Student: The target is a bacterial bAvd-like domain-containing protein: MNHIPIFAKTYDLLLWLTPTTLKYPREHRFALALRTQQAAFEFNELIVLARKTRDKRDLLLRADARLEQVRLYLRLAHDLKLLNLRQYEYAGRLVAEIGALLGDWMQRVGAQPRGGNDEPR

The starting design is a 75-residue minibinder: SAAEQEARDRKELLVSLGLFIRTMEILKERFAGDEERMKKFKKMERALRQAQALAEAGETPVEEILRRFFAAADS

Backbone model:
């Protein structure tokens, strides 16, 4: 359990994100910054819960939505010049790595159908 | 009003700090053997808990809490 990459990379993201977004100017700190933090923390809680849950498809889909929110909020932050290029590239690589791991996990769940509940009809 | 906005900012800061502190408590055991991560972990946890205490006490403006947080996190 100590070496599951998605959790370690998510921790690294959270550790970087909190002080970085708290440095945003006040007009963004409790809007964009807080929304970004909430999306990332909810992502973490969803993947933790998915590990402990047998029927995890809904949890992983919700986690994917939260990760997409993080990606979009970080892009907006960069567009608003709240993150410099180095910061944005670091965060982008980390989110991409987490997304790849999540995608692999979601594929494994979808590769085990139990009557078609994993896909829309 | 400025007072209403300060109260809202304090509440939102407490939400953020609480979530991060709880996450660090959960993850602490995962990195016990990683000395470099544990060192960063302890510094950040201390800074977060100091900021949380100041926010809960209600006597320090949010901007000053953040200034102290960044000083502690960078030390």

Where do they meet?

Tutor: The binder's three helices cover a mostly helical surface. The target offers nonpolar side chains, including Tyr11, Leu14, Leu15, Pro19, Leu22 and Phe41, and a loop bearing Arg26, Arg29 and Phe30. All structures and binding outcomes here are computed, not measured. We compare each variant with the reference, meaning the best design so far.

Student: What does Arg30Gln do in the binder's first helix?

Tutor: Predicted binding is improved, and this variant becomes the reference. Arg30 lies against target Phe7 and Arg51, putting like charges together. Gln30 only grazes target Phe7, Asn44 and Val48, so the gain probably comes from relieving repulsion.

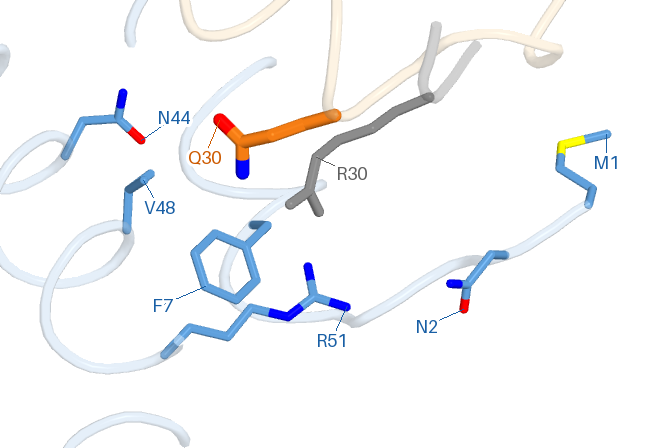
Arg30Gln, with the old side chain gray, the new one orange, and target residues including Phe7, Asn44 and Arg51 blue. Each close-up shows one of several predicted models, with close polar atoms joined by dashes; only those that persist from model to model count as bonds in the text.

Student: And Phe20Met, in the same helix?

Tutor: Predicted binding is essentially unchanged, so Phe20 stays. Flexible methionine keeps the ring's contacts with target Thr18, Leu22 and Gln37, but gives up target Phe41.

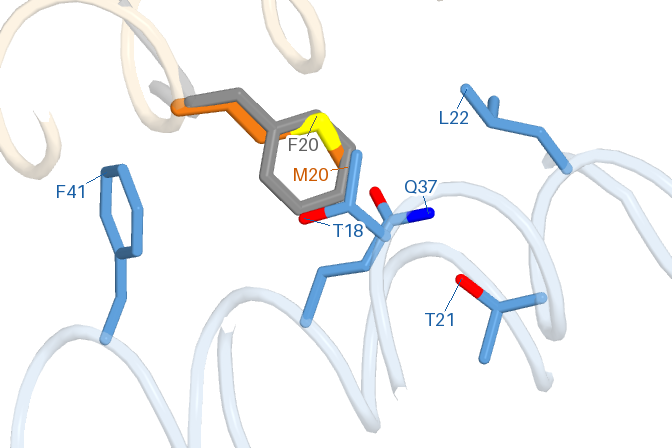
Phe20Met beside target Thr18, Leu22, Gln37 and Phe41.

Student: What about Phe70His, in the third helix?

Tutor: Computed binding goes up, and His70 is carried forward. Both rings rest on target Pro19, Leu22 and Lys23, so the contacts alone don't explain it. A more polar ring may suit a spot beside a lysine.

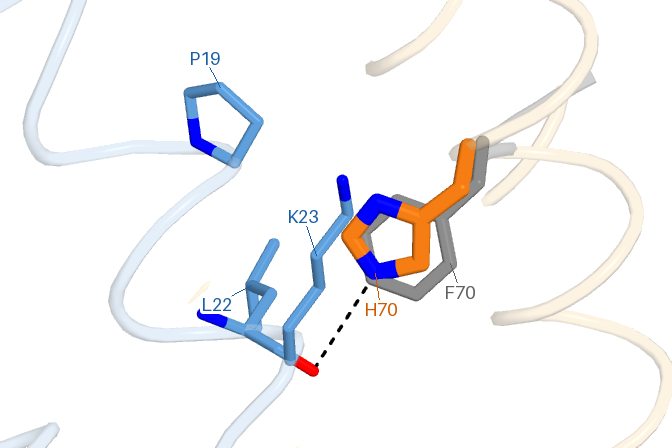
Phe70His beside target Pro19, Leu22 and Lys23.

Student: How does the same exchange fare in the first helix, as Phe31His?

Tutor: Predicted affinity falls, and the reference keeps Phe31. Phenylalanine nestles against target Phe7, Ala8 and Tyr11, whereas histidine merely brushes target Asn2 and Tyr11. This patch seems to need the larger, more hydrophobic ring.

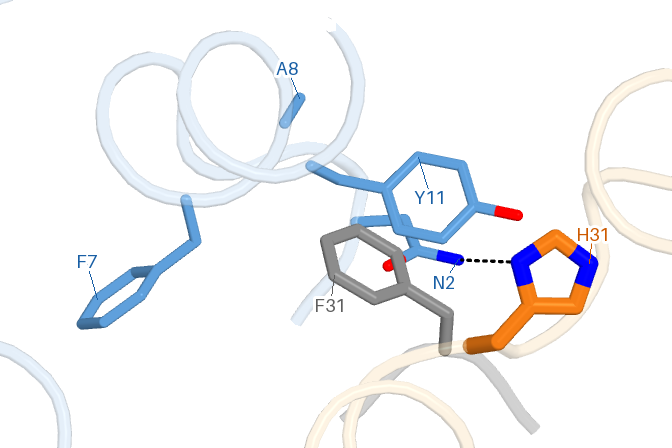
Phe31His with target Asn2, Phe7, Ala8 and Tyr11.

Student: Back at binder position 20, what does Phe20Leu do?

Tutor: Predicted affinity rises sharply, making this the reference. Phe20 here touches target Thr18, Gln37 and Phe41; leucine keeps the first two and trades the third for target Leu22. Methionine reaches those same partners without benefit, which suggests that leucine's compact, branched shape is what fits.

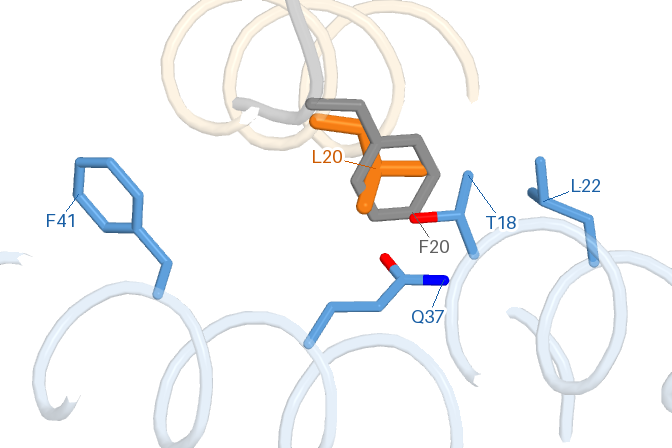
Phe20Leu among target Thr18, Leu22, Gln37 and Phe41.

Student: And Ile26Met, further along that helix?

Tutor: Computed binding holds level, so Ile26 remains. Both side chains lie against target Phe41 and Glu45. Methionine adds target Asn44, while binder Phe31 reaches target Asn2 and binder Asp74 forms a salt bridge with target Lys23. Extra contacts need not make a better design.

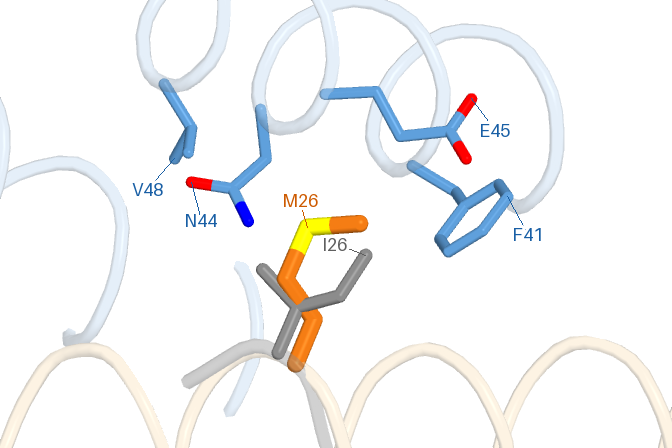
Ile26Met near target Phe41, Asn44, Glu45 and Val48.

Student: What happens with His70Phe, restoring the starting residue?

Tutor: That variant is predicted to bind worse, and His70 stays. Either ring meets target Pro19, Leu22 and Lys23, but with phenylalanine, binder Leu66 loses contact with target Leu22. Histidine is thus favored in both directions, perhaps partly through its effect on neighboring packing.

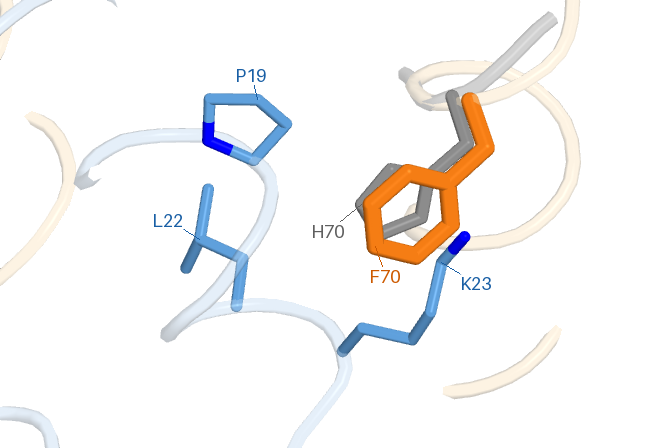
His70Phe with target Pro19, Leu22 and Lys23.

Student: What about Val62Tyr, also in the third helix?

Tutor: Computed binding goes down, so valine is retained. Val62 scarcely reaches target Arg29, while tyrosine leans on it and forms a hydrogen bond. However, binder Glu63 loses its salt bridge to that arginine, and binder Asp9 and Leu13 lose target Phe30. The bulky ring may disturb more along this loop than it adds.

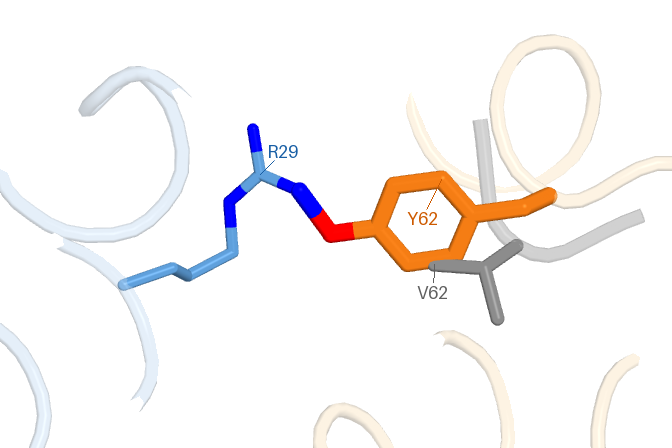
Val62Tyr beside target Arg29.

Student: Arg22Glu reverses a charge in the first helix. What follows?

Tutor: Predicted binding is about the same, and Arg22 stays. Its starting salt bridge to target Glu45 is absent from the reference model, and either side chain simply rests on target Phe41. Charge appears to matter little here.

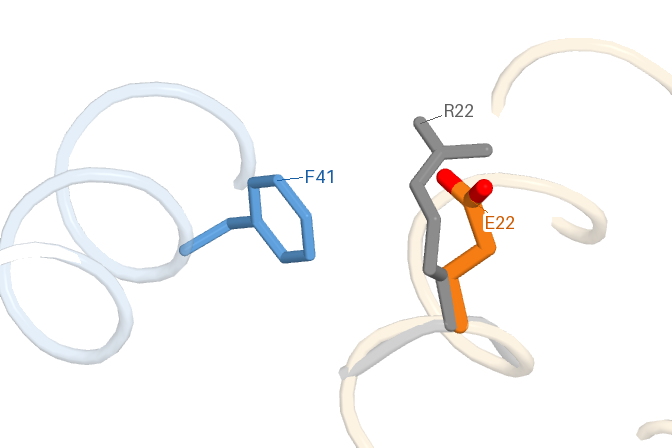
Arg22Glu next to target Phe41.

Student: How does Phe31His fare on the present reference?

Tutor: Predicted binding is again reduced, so Phe31 is kept. It now touches target His3, Phe7, Ala8 and Tyr11, while histidine holds only Tyr11. That supports the idea that broad nonpolar coverage matters here.

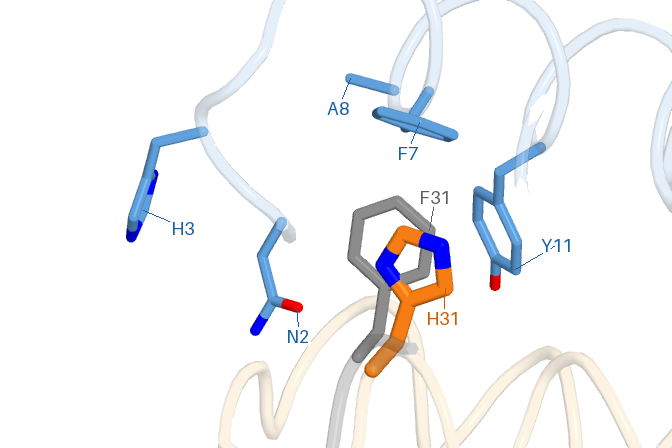
Phe31His near target His3, Phe7, Ala8 and Tyr11.

Student: And Leu13Val, earlier in the first helix?

Tutor: Predicted affinity hardly moves, and the reference stands. The shorter valine loses leucine's contact with target Phe30. Binder Asp9 also parts from that ring, and binder Leu66 from target Leu22. These contacts seem dispensable here, which cautions against blaming them alone for the Val62Tyr and His70Phe results.

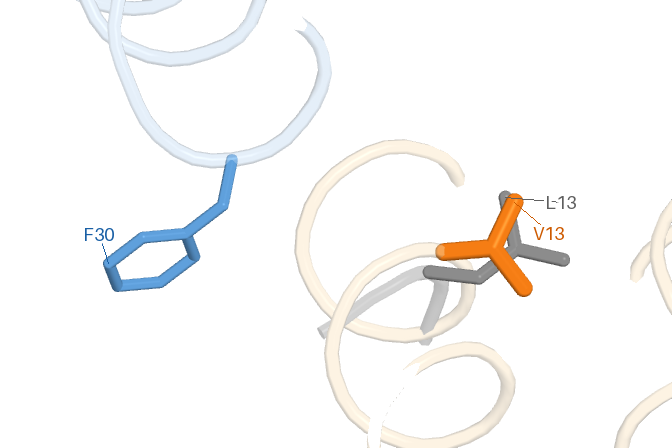
Leu13Val near target Phe30.

Student: What does Phe41Ile do in the binder's second helix?

Tutor: It is predicted to bind far better and becomes the reference. Both residues sit against target Tyr11. Elsewhere, binder Met24 gains target Leu15 and binder Asp34 gains target Asn2, while binder Phe31 loses target Ala8 and binder Lys40 loses target Leu15. The smaller, branched side chain may let the helices settle more favorably, though no single contact clearly explains so large a gain.

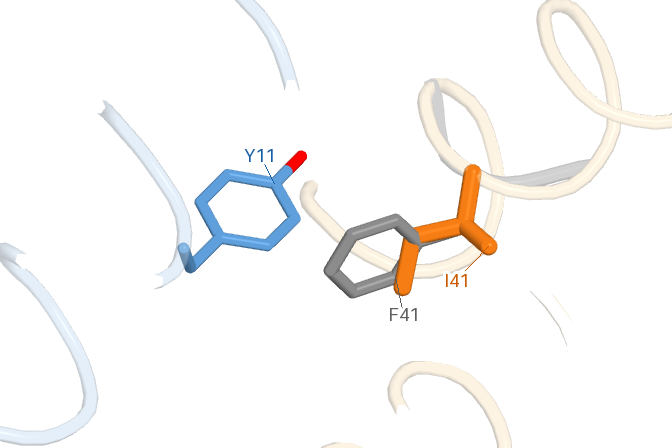
Binder Phe41Ile beside target Tyr11.

Student: What about shortening binder position 30 with Gln30Asn?

Tutor: Computed binding stays about level, so Gln30 remains. In this reference, glutamine touches target Met1 and Val48 and hydrogen-bonds to target Asn44; asparagine only skims the latter two. Meanwhile, binder Gln5 gains a hydrogen bond to target Arg26, binder Phe31 regains target Ala8, and binder Thr23 loses target Phe41. Both neutral amides serve, consistent with charge removal being the main benefit over arginine.

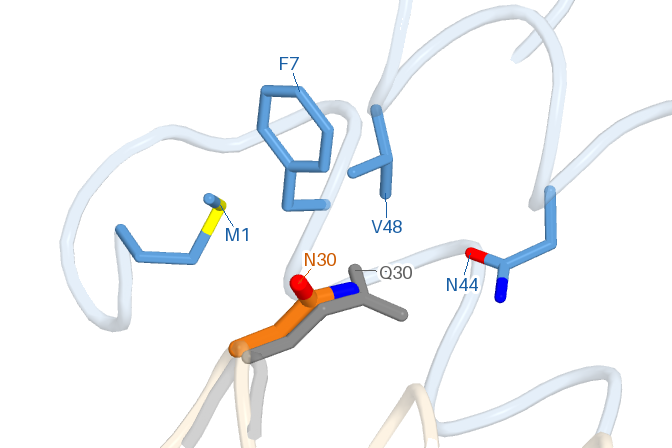
Gln30Asn with target Met1, Phe7, Asn44 and Val48.

Student: And Glu12Asp, in the first helix?

Tutor: There is little change in predicted binding, and Glu12 stays. The shorter acid keeps the charge and still reaches target Phe30.

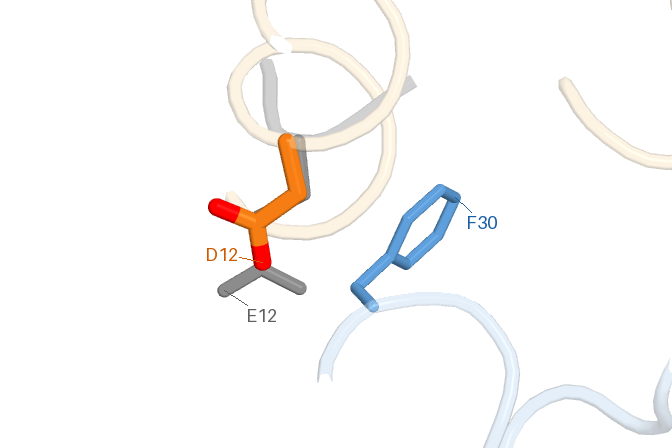
Glu12Asp beside target Phe30.

Student: One helical turn earlier, what does Asp9Ser do?

Tutor: Predicted affinity is similar, so the substitution is not kept. Aspartate lies against target Arg26 and Phe30, whereas serine makes only glancing contact with Arg26. This edge of the interface apparently contributes little.

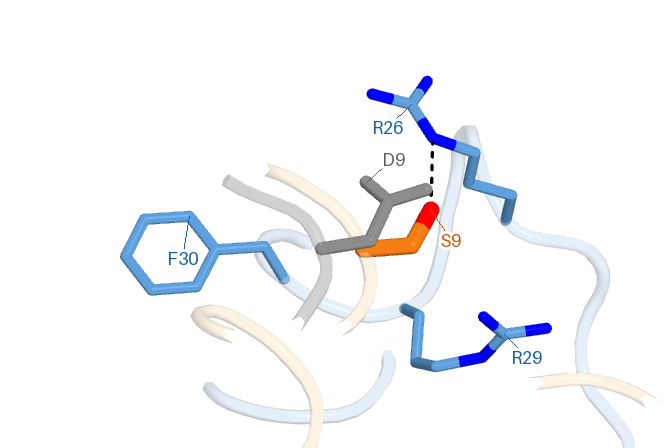
Asp9Ser near target Arg26, Arg29 and Phe30.

Student: How about Arg37Lys, in the second helix?

Tutor: Computed binding is effectively unchanged, leaving Arg37 in place. Both residues touch target Tyr11 and hydrogen-bond to it through their backbone, which a side-chain swap can preserve.

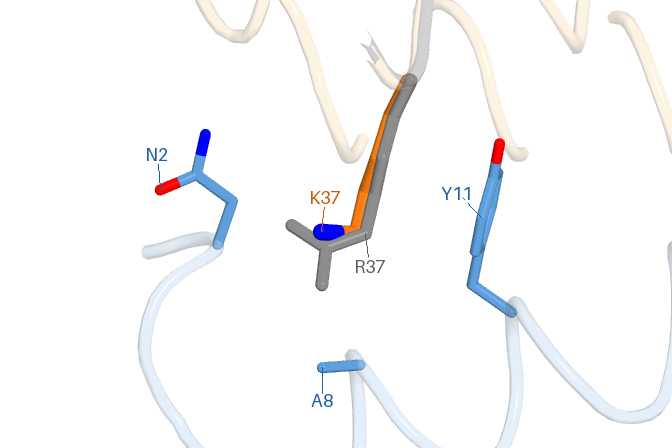
Arg37Lys with target Asn2, Ala8 and Tyr11.

Student: And Arg37Pro?

Tutor: It too is predicted to bind about as well, and Arg37 stays. Proline keeps both interactions with target Tyr11 and adds target Asn2. Binder Asp34 gains a hydrogen bond to that asparagine's backbone, and binder Phe31 trades target Phe7 for Met1. Proline often disrupts helices, but is probably tolerated because it sits near the start of this one.

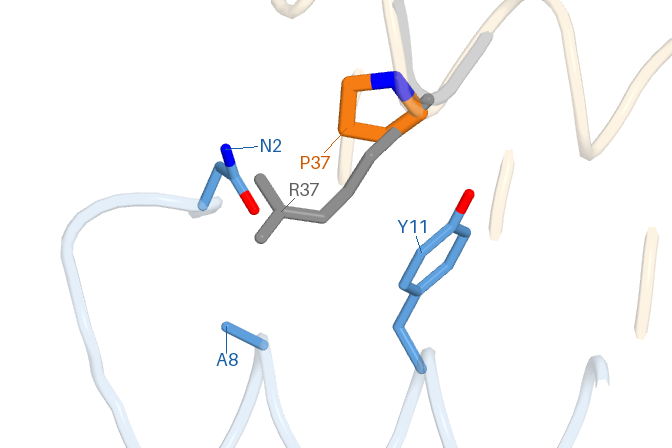
Arg37Pro beside target Asn2, Ala8 and Tyr11.

Student: What does removing a binder charge with Glu12Asn do?

Tutor: Predicted affinity holds steady, and the reference keeps Glu12. Asparagine rests on target Phe30 as both acids do, so neither charge nor exact length seems important.

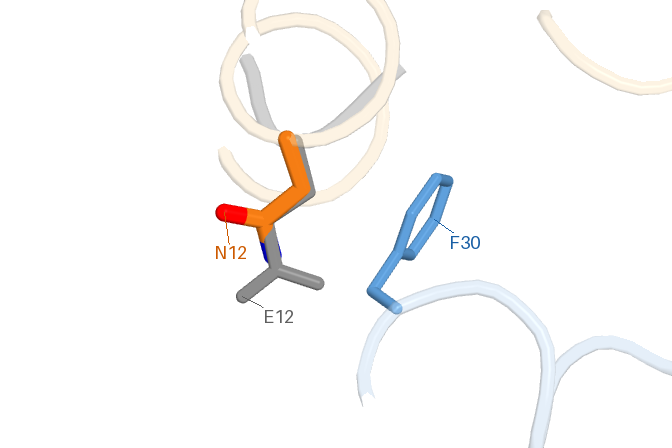
Glu12Asn next to target Phe30.

Student: Which design is best overall?

Tutor: Phe20Leu/Arg30Gln/Phe41Ile/Phe70His, which is predicted to bind far better than the start and has a confidently modelled interface. Its sequence is: SAAEQEARDRKELLVSLGLLIRTMEILKEQFAGDEERMKKIKKMERALRQAQALAEAGETPVEEILRRFHAAADS

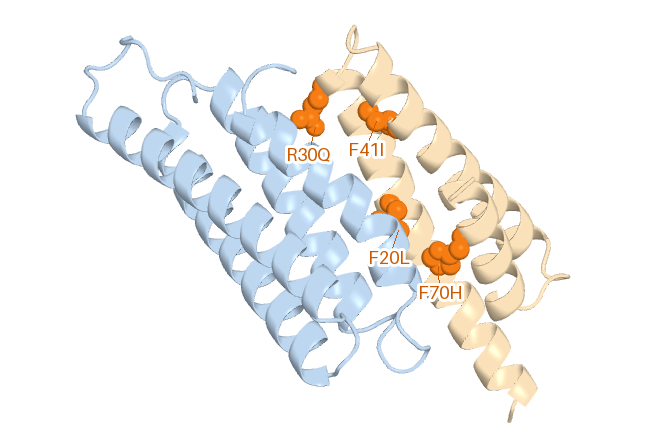
The final complex, with the target pale blue, the binder pale orange, and side chains that differ from the start as orange spheres.

Student: So what does this target want from a binder?

Tutor: The predictions favor well-fitted nonpolar side chains over sheer bulk. The largest gains come from branched aliphatic residues: binder Leu20 against target Thr18, Leu22 and Gln37, and binder Ile41 against target Tyr11. Ring preference is local, with phenylalanine favored at binder position 31, by target Phe7 and Tyr11, and histidine at 70, by target Pro19, Leu22 and Lys23. Binder position 30 does best with a neutral amide.

They disfavor arginine at binder position 30, near target Arg51, as well as histidine at 31 and tyrosine at 62, which costs the salt bridge between binder Glu63 and target Arg29. Binder positions 9, 12, 13, 22, 26 and 37 accept the substitutions discussed with little change in predicted binding.